The target is a pyridoxamine 5'-phosphate oxidase N-terminal domain-containing protein from Actinomycetes.

Target sequence: MPTPTLTALAHERFVSLTTSRRDGRGVATPVWVARDGDALVVITPEGTGKLKRLRHTSRVTLRPCDRRGRVAPDAPTVEGTATVSDDPWTVSRVREILAAKYGLEFRVFMAIERILKRGNPSRAVITIR

Starting minibinder: SELDELLGPKGNPATLVRIILKFRDAYEAKDAERAKEIIEEHEEIMSNEASVVLYNYYDDFLD

Computed backbone of the complex, before any changes:
Amino acid sequence: MPTPTLTALAHERFVSLTTSRRDGRGVATPVWVARDGDALVVITPEGTGKLKRLRHTSRVTLRPCDRRGRVAPDAPTVEGTATVSDDPWTVSRVREILAAKYGLEFRVFMAIERILKRGNPSRAVITIR
Amino acid sequence: SELDELLGPKGNPATLVRIILKFRDAYEAKDAERAKEIIEEHEEIMSNEASVVLYNYYDDFLD
Repeated sequence: MPTPTLTALAHERFVSLTTSRRDGRGVATPVWVARDGDALVVITPEGTGKLKRLRHTSRVTLRPCDRRGRVAPDAPTVEGTATVSDDPWTVSRVREILAAKYGLEFRVFMAIERILKRGNPSRAVITIR
Repeated sequence: SELDELLGPKGNPATLVRIILKFRDAYEAKDAERAKEIIEEHEEIMSNEASVVLYNYYDDFLD
């Protein structure tokens, strides 16, 4: 089975993004991803655990997964390096990219976050190369 | 309706909102066990969107 490129993962509906704790142990969560040129992009509210972990460790791994984050035993593993931006222009542009990929489902996703955060949270973009 | 389709075959808006509010209460109380129970108890009726969002917020307990 060929190892997919990083950007080939943008065809997946869900990807398990593993970020590292300071002790090196990984924390994996399902995310929505989209392609942005040679990179993958993820949008997430400020203050989430993955953003805290990325402040000290930028190395990440990605695997295709289901909506619960479950990864098949033979699923490929792709390594990448993550950077974080909360620049409003970048956030707005990536929001549009994700909206184009997921359509109306993205609006529902955003509505759920508004309930959880008691309003429209500030967001950051994770760019993975 | 489009909303019914997005919430999945077993969901309706009022039920989904109740699940989200229960999770929010557990999350704000920092009750990781209760937050996980809420996700697991309702996973059959949650939409894909709700599942991904709740698991992503549950991530905060996995520090």

All structures and mutation outcomes described here were predicted computationally, not measured by experiment.

## Variant 1: Val52→Asp

Val52→Asp, in the binder's fourth helix, was strongly disfavored by the calculation relative to the starting design. The valine had rested against target Phe14 and Arg67, whereas the variant could not be placed reliably on the target. Burying a carboxylate beside an aromatic ring probably cost more than the nearby arginine could repay.

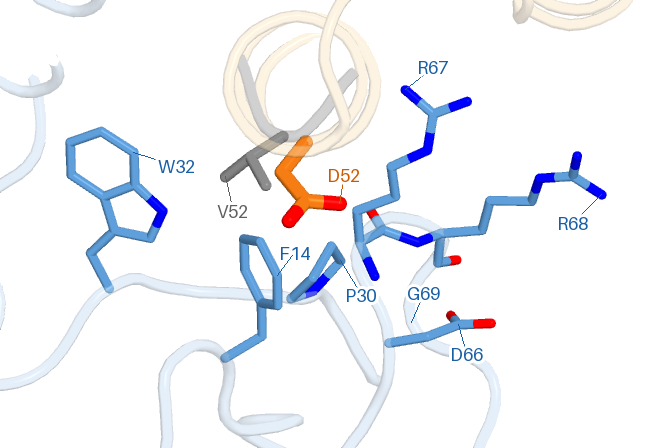
Val52→Asp overlaid on the earlier pose near target Phe14 and Arg67, with the old side chain gray, the new one orange and target residues blue. Each close-up shows one of several predicted models, with close polar atoms joined by dashes; only those that persist from model to model count as bonds in the text.

## Variant 2: Tyr57→Ile

Predicted binding was essentially unchanged by Tyr57→Ile in helix 4. Tyrosine had reached target Pro45, Glu113, Leu116 and Lys117, while isoleucine only grazed the last two. New contacts elsewhere, including binder Val52 with target Phe109, may have compensated. The starting design remained the current lead.

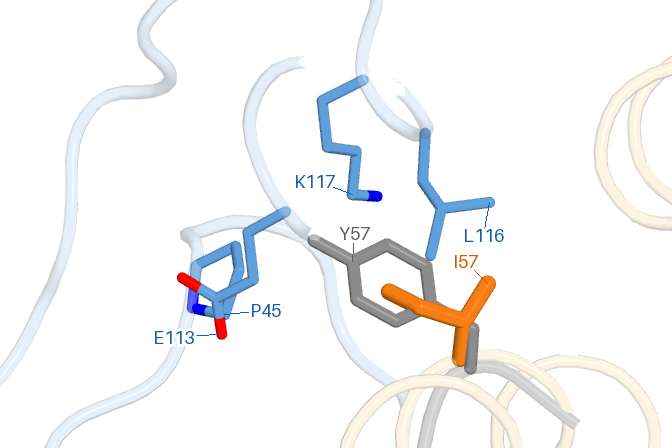
Tyr57→Ile beside target Pro45, Glu113, Leu116 and Lys117.

## Variant 3: Phe23→Leu

With Phe23→Leu in helix 2, the design was expected to be a much weaker binder. Phenylalanine had leaned on target Leu116, and with leucine no dependable binding arrangement emerged. That contact alone hardly explains so large an effect, so the ring may also have braced the binder's own helices.

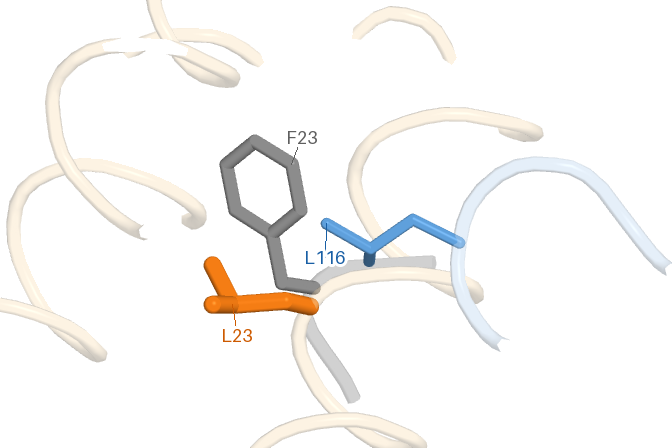
Phe23→Leu next to target Leu116.

## Variant 4: Ile20→Thr

The calculation was indifferent to Ile20→Thr in helix 2. Isoleucine had covered a hydrophobic patch of target Ile112, Ile115 and Leu116. The smaller, more polar threonine let go of Ile112 but kept the others, and binder Leu21 now met target Ile115, perhaps offsetting the loss.

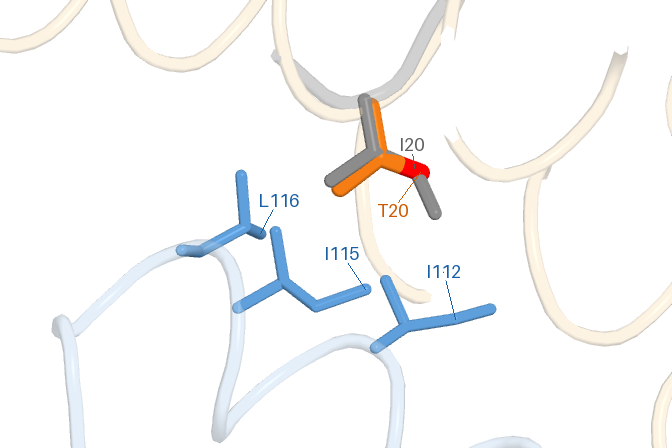
Ile20→Thr facing target Ile112, Ile115 and Leu116.

## Variant 5: Glu43→Gln

Glu43→Gln in helix 3 gave stronger predicted binding, and this variant became the current lead. Both residues lay against target Arg68 and hydrogen-bonded through their backbone to target Arg67. Glutamine gave up a salt bridge with Arg68 but added a hydrogen bond to Arg67. A neutral amide can both donate and accept hydrogen bonds and is cheaper to desolvate, which may have suited this loop despite its positive charge.

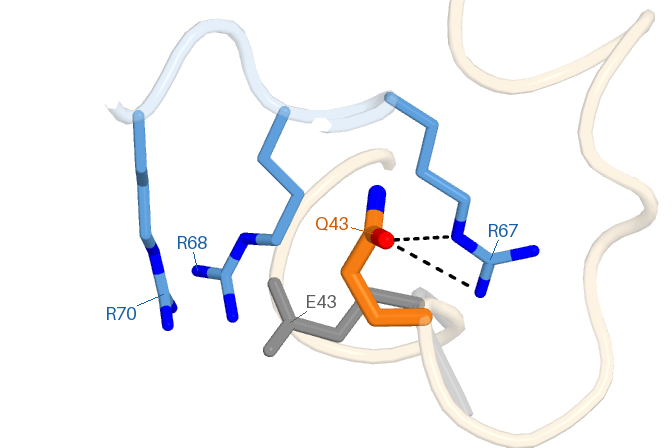
Glu43→Gln with target Arg67, Arg68 and Arg70.

## Variant 6: Glu49→Gln

Adding Glu49→Gln at the start of helix 4 left predicted binding about level with the current lead, and it was not kept. Glutamine preserved the contacts with target Trp32, Glu105 and Val108. It also removed a negative charge close to Glu105, but relieving that apparent repulsion brought no net gain.

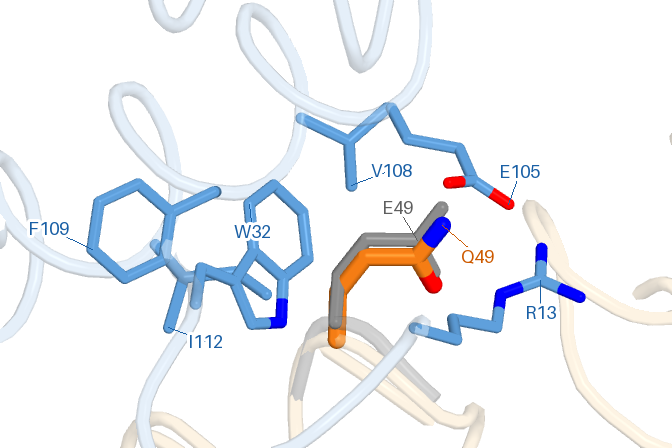
Glu49→Gln near target Trp32, Glu105 and Val108.

## Variant 7: Ser47→Pro

Ser47→Pro, in the loop between helices 3 and 4, was favored by the calculation and joined Gln43 in the current lead. Serine and proline alike only brushed target Arg67. Elsewhere, binder Leu3 gained contact with target Ala111 and Ile115, while binder Asn48 lost its contact with Arg67. Proline restricts the backbone, so it may have helped by shaping the loop and positioning the helices.

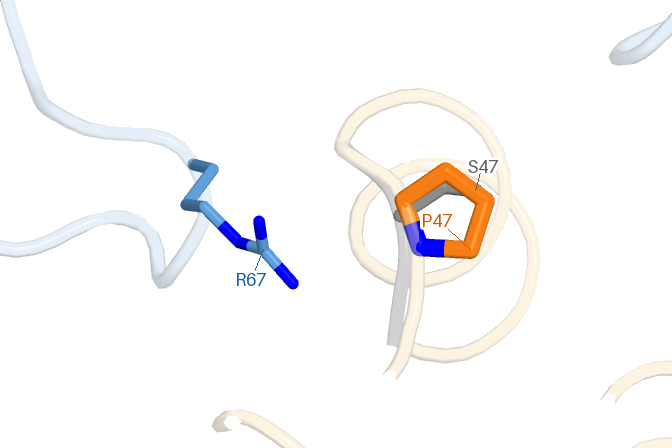
Ser47→Pro beside target Arg67.

## Variant 8: Leu3→Val

Predicted binding weakened with Leu3→Val in helix 1. Leucine had sat against target Ala111 and Ile115, but valine made no consistent contact, and binder Leu6 also lost target Arg107. Valine was probably too short, and its branching next to the backbone is less suited to a helix.

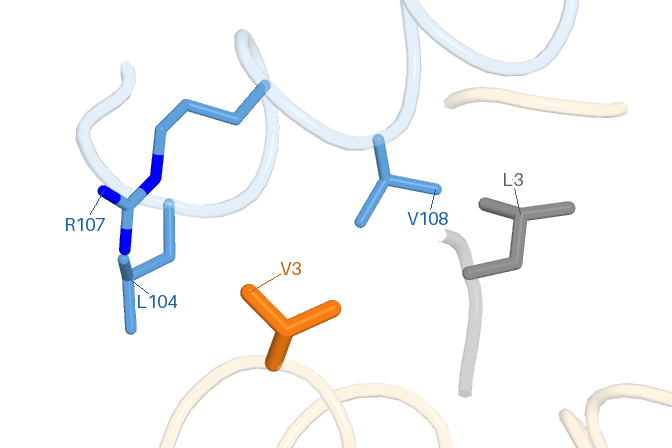
Leu3→Val, with the earlier binder overlaid on the new pose, near target Leu104, Arg107 and Val108.

## Variant 9: Glu49→Gln alongside Pro47

Glu49→Gln, now made in the lead carrying Pro47, was disfavored by the calculation. Either side chain contacted target Trp32, Glu105, Val108 and Phe109. The losses were in helix 1: binder Glu2 and Leu3 left target Ala111, and Glu2 lost its salt bridge with target Arg114. A previously neutral mutation thus became costly, possibly through a shift in how the binder sat.

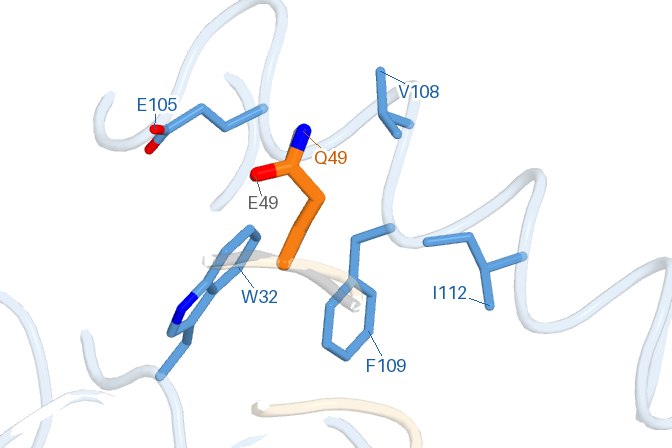
Glu49→Gln among target Trp32, Glu105, Val108 and Phe109.

## Variant 10: Ile20→Lys

Ile20→Lys made predicted binding far weaker. Lysine retained target Ile115 and Leu116 but lost Ile112, and binder Glu2 and Leu3 again came away from target Ala111. Threonine had given up Ile112 harmlessly in the starting design, so the likelier problem was a long, charged side chain on a hydrophobic patch.

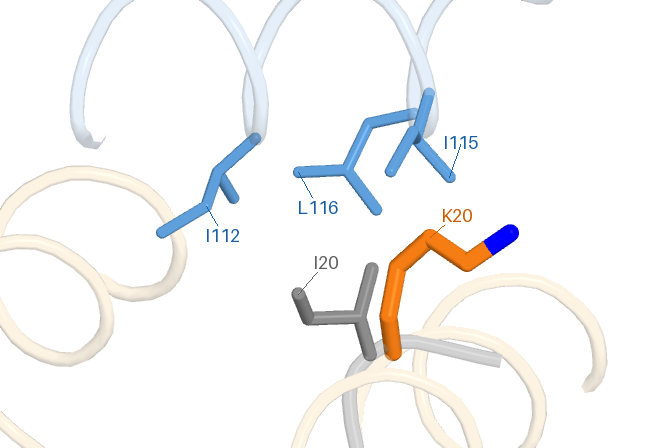
Ile20→Lys against target Ile112, Ile115 and Leu116.

## Variant 11: Tyr57→Ile alongside Gln43 and Pro47

Repeated in the current lead, Tyr57→Ile was expected to give a weaker binder. Tyrosine's packing with target Pro45, Leu116 and Lys117 shrank to glancing contact with the last two. Binder Val52 again picked up target Phe109. These changes resembled those in variant 2, so they do not clearly explain the different outcome.

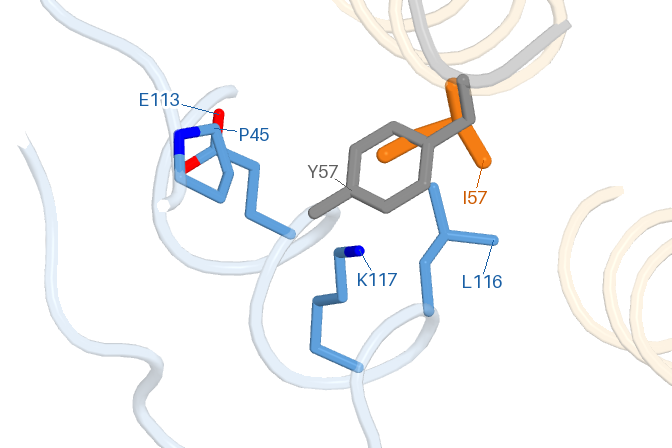
Tyr57→Ile with target Pro45, Glu113, Leu116 and Lys117.

## Variant 12: Tyr57→Lys

Tyr57→Lys was disfavored by the calculation as well. Of tyrosine's packing partners on the target, lysine kept Leu116 and lost Pro45 and Lys117. It also brought a positive charge close to Lys117, so repulsion may have added to the cost of losing the ring.

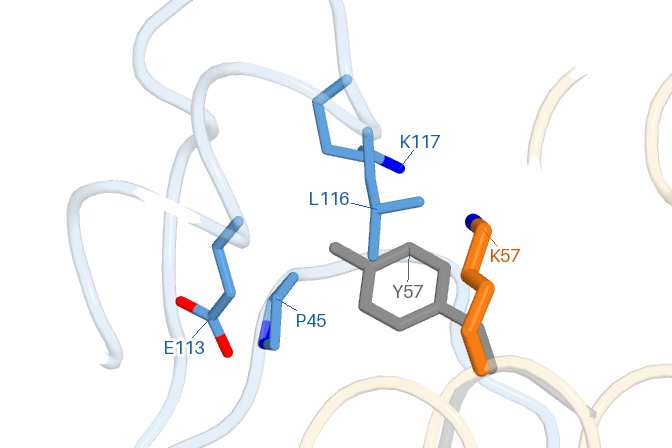
Tyr57→Lys near target Pro45, Leu116 and Lys117.

## Variant 13: Ile20→Val

Ile20→Val had little effect on predicted binding, and the current lead kept isoleucine. Although smaller, valine still touched target Ile112, Ile115 and Leu116. Together with threonine and lysine, it suggested that this position tolerates a smaller side chain much more readily than a positive charge.

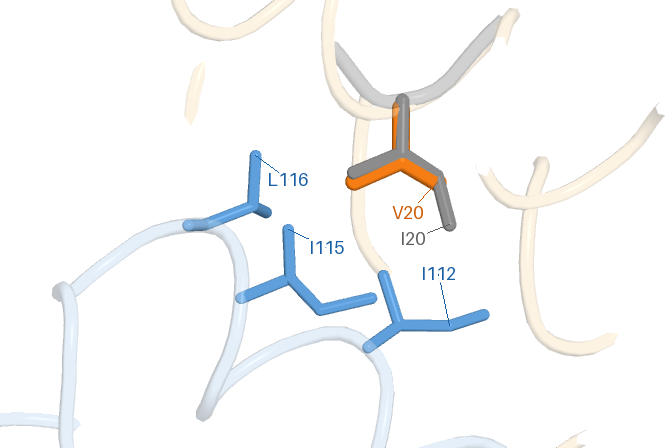
Ile20→Val facing target Ile112, Ile115 and Leu116.

## Variant 14: Leu62→Tyr

Leu62→Tyr, in the binder's C-terminal tail, was neither favored nor disfavored by the calculation and was not carried forward. Both side chains rested on target Val27, and the larger ring found no additional partner.

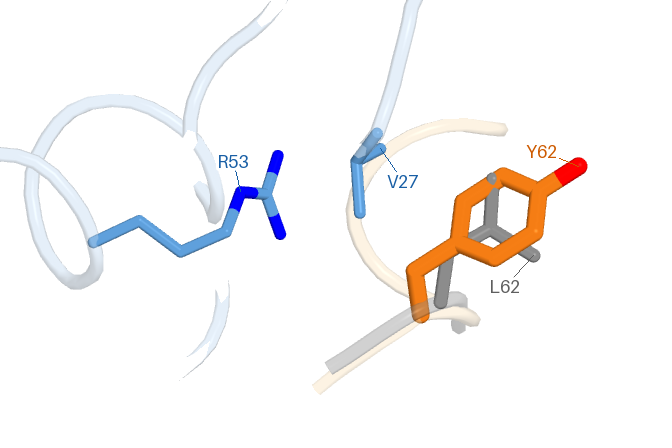
Leu62→Tyr near target Val27 and Arg53.

## Variant 15: Pro47→Trp

The Pro47→Trp variant was expected to bind more weakly than the current lead. Where proline had skimmed target Arg67, tryptophan lay against target Val108. However, binder Glu2 and Leu3 lost target Ala111, and the salt bridge from Glu2 to target Arg114 disappeared. Loop shape seemed to matter more here than added hydrophobic surface.

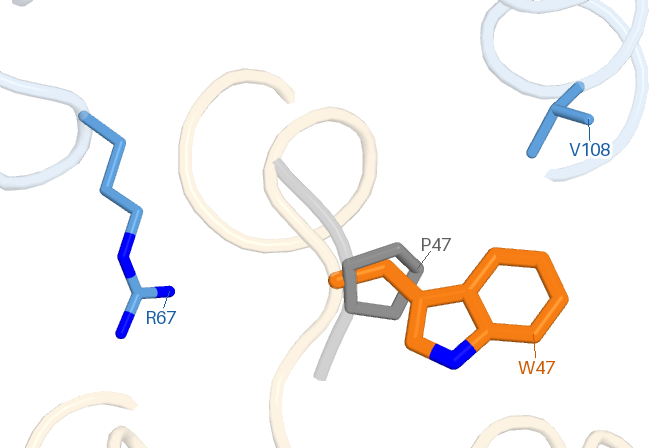
Pro47→Trp with target Arg67 and Val108.

## Variant 16: His42→Phe

His42→Phe in helix 3 strengthened predicted binding and was kept. Histidine had made no lasting target contact, whereas phenylalanine settled against target Ile112, plausibly extending the hydrophobic interface. Nearby, binder Gln43 rearranged its hydrogen bonds to engage the backbone of target Arg67 and also target Arg68. Binder Asn48 traded contact with target Phe14 for a hydrogen bond to target Glu105.

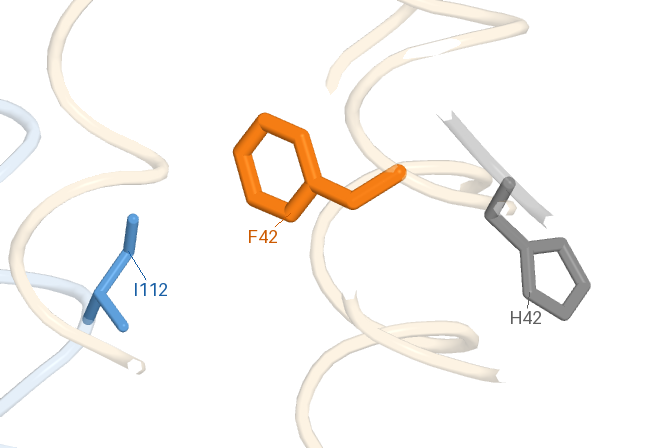
His42→Phe beside target Ile112.

## The final design and what the target wants

The best design combined Glu43→Gln, Ser47→Pro and His42→Phe. It was expected to be a much stronger binder than the starting design, and its interface was modelled with confidence.

Final sequence: SELDELLGPKGNPATLVRIILKFRDAYEAKDAERAKEIIEEFQEIMPNEASVVLYNYYDDFLD

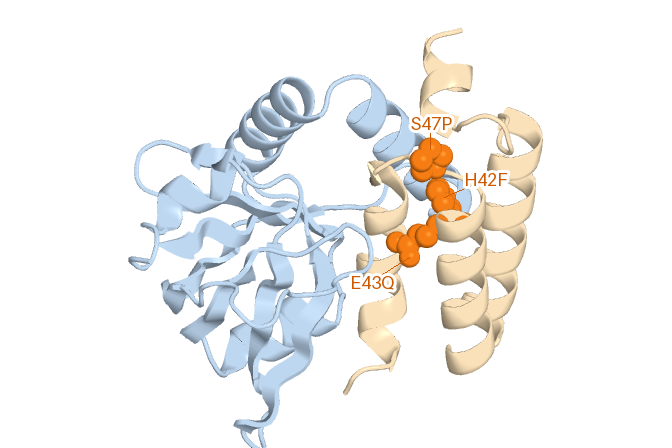
The final complex, with the target pale blue, the binder pale orange and the mutated side chains Phe42, Gln43 and Pro47 as orange spheres.

The predictions favor hydrophobic coverage of the target helix bearing Ile112, Ile115 and Leu116. On the binder, that means phenylalanine at 23 and 42, a compact uncharged residue at 20, and leucine over valine at 3. Helix 4 supplies Val52 for the aromatic surface of target Phe14, Trp32 and Phe109, and Tyr57 to span target Pro45, Leu116 and Lys117.

Around that core, they favor binder Gln43 for hydrogen bonding to the target's Arg67 and Arg68 loop, proline at 47 and, with that proline present, glutamate at 49. Binder Asp59 and Asp63 formed modelled salt bridges at the target's Lys50 and Arg53 patch, though neither was varied, and position 62 accepted either leucine or tyrosine.

The calculations argue most strongly against aspartate at binder position 52, lysine at 20 and leucine at 23. They also disfavor tryptophan at 47 and, once Gln43 and Pro47 are in place, isoleucine or lysine at 57.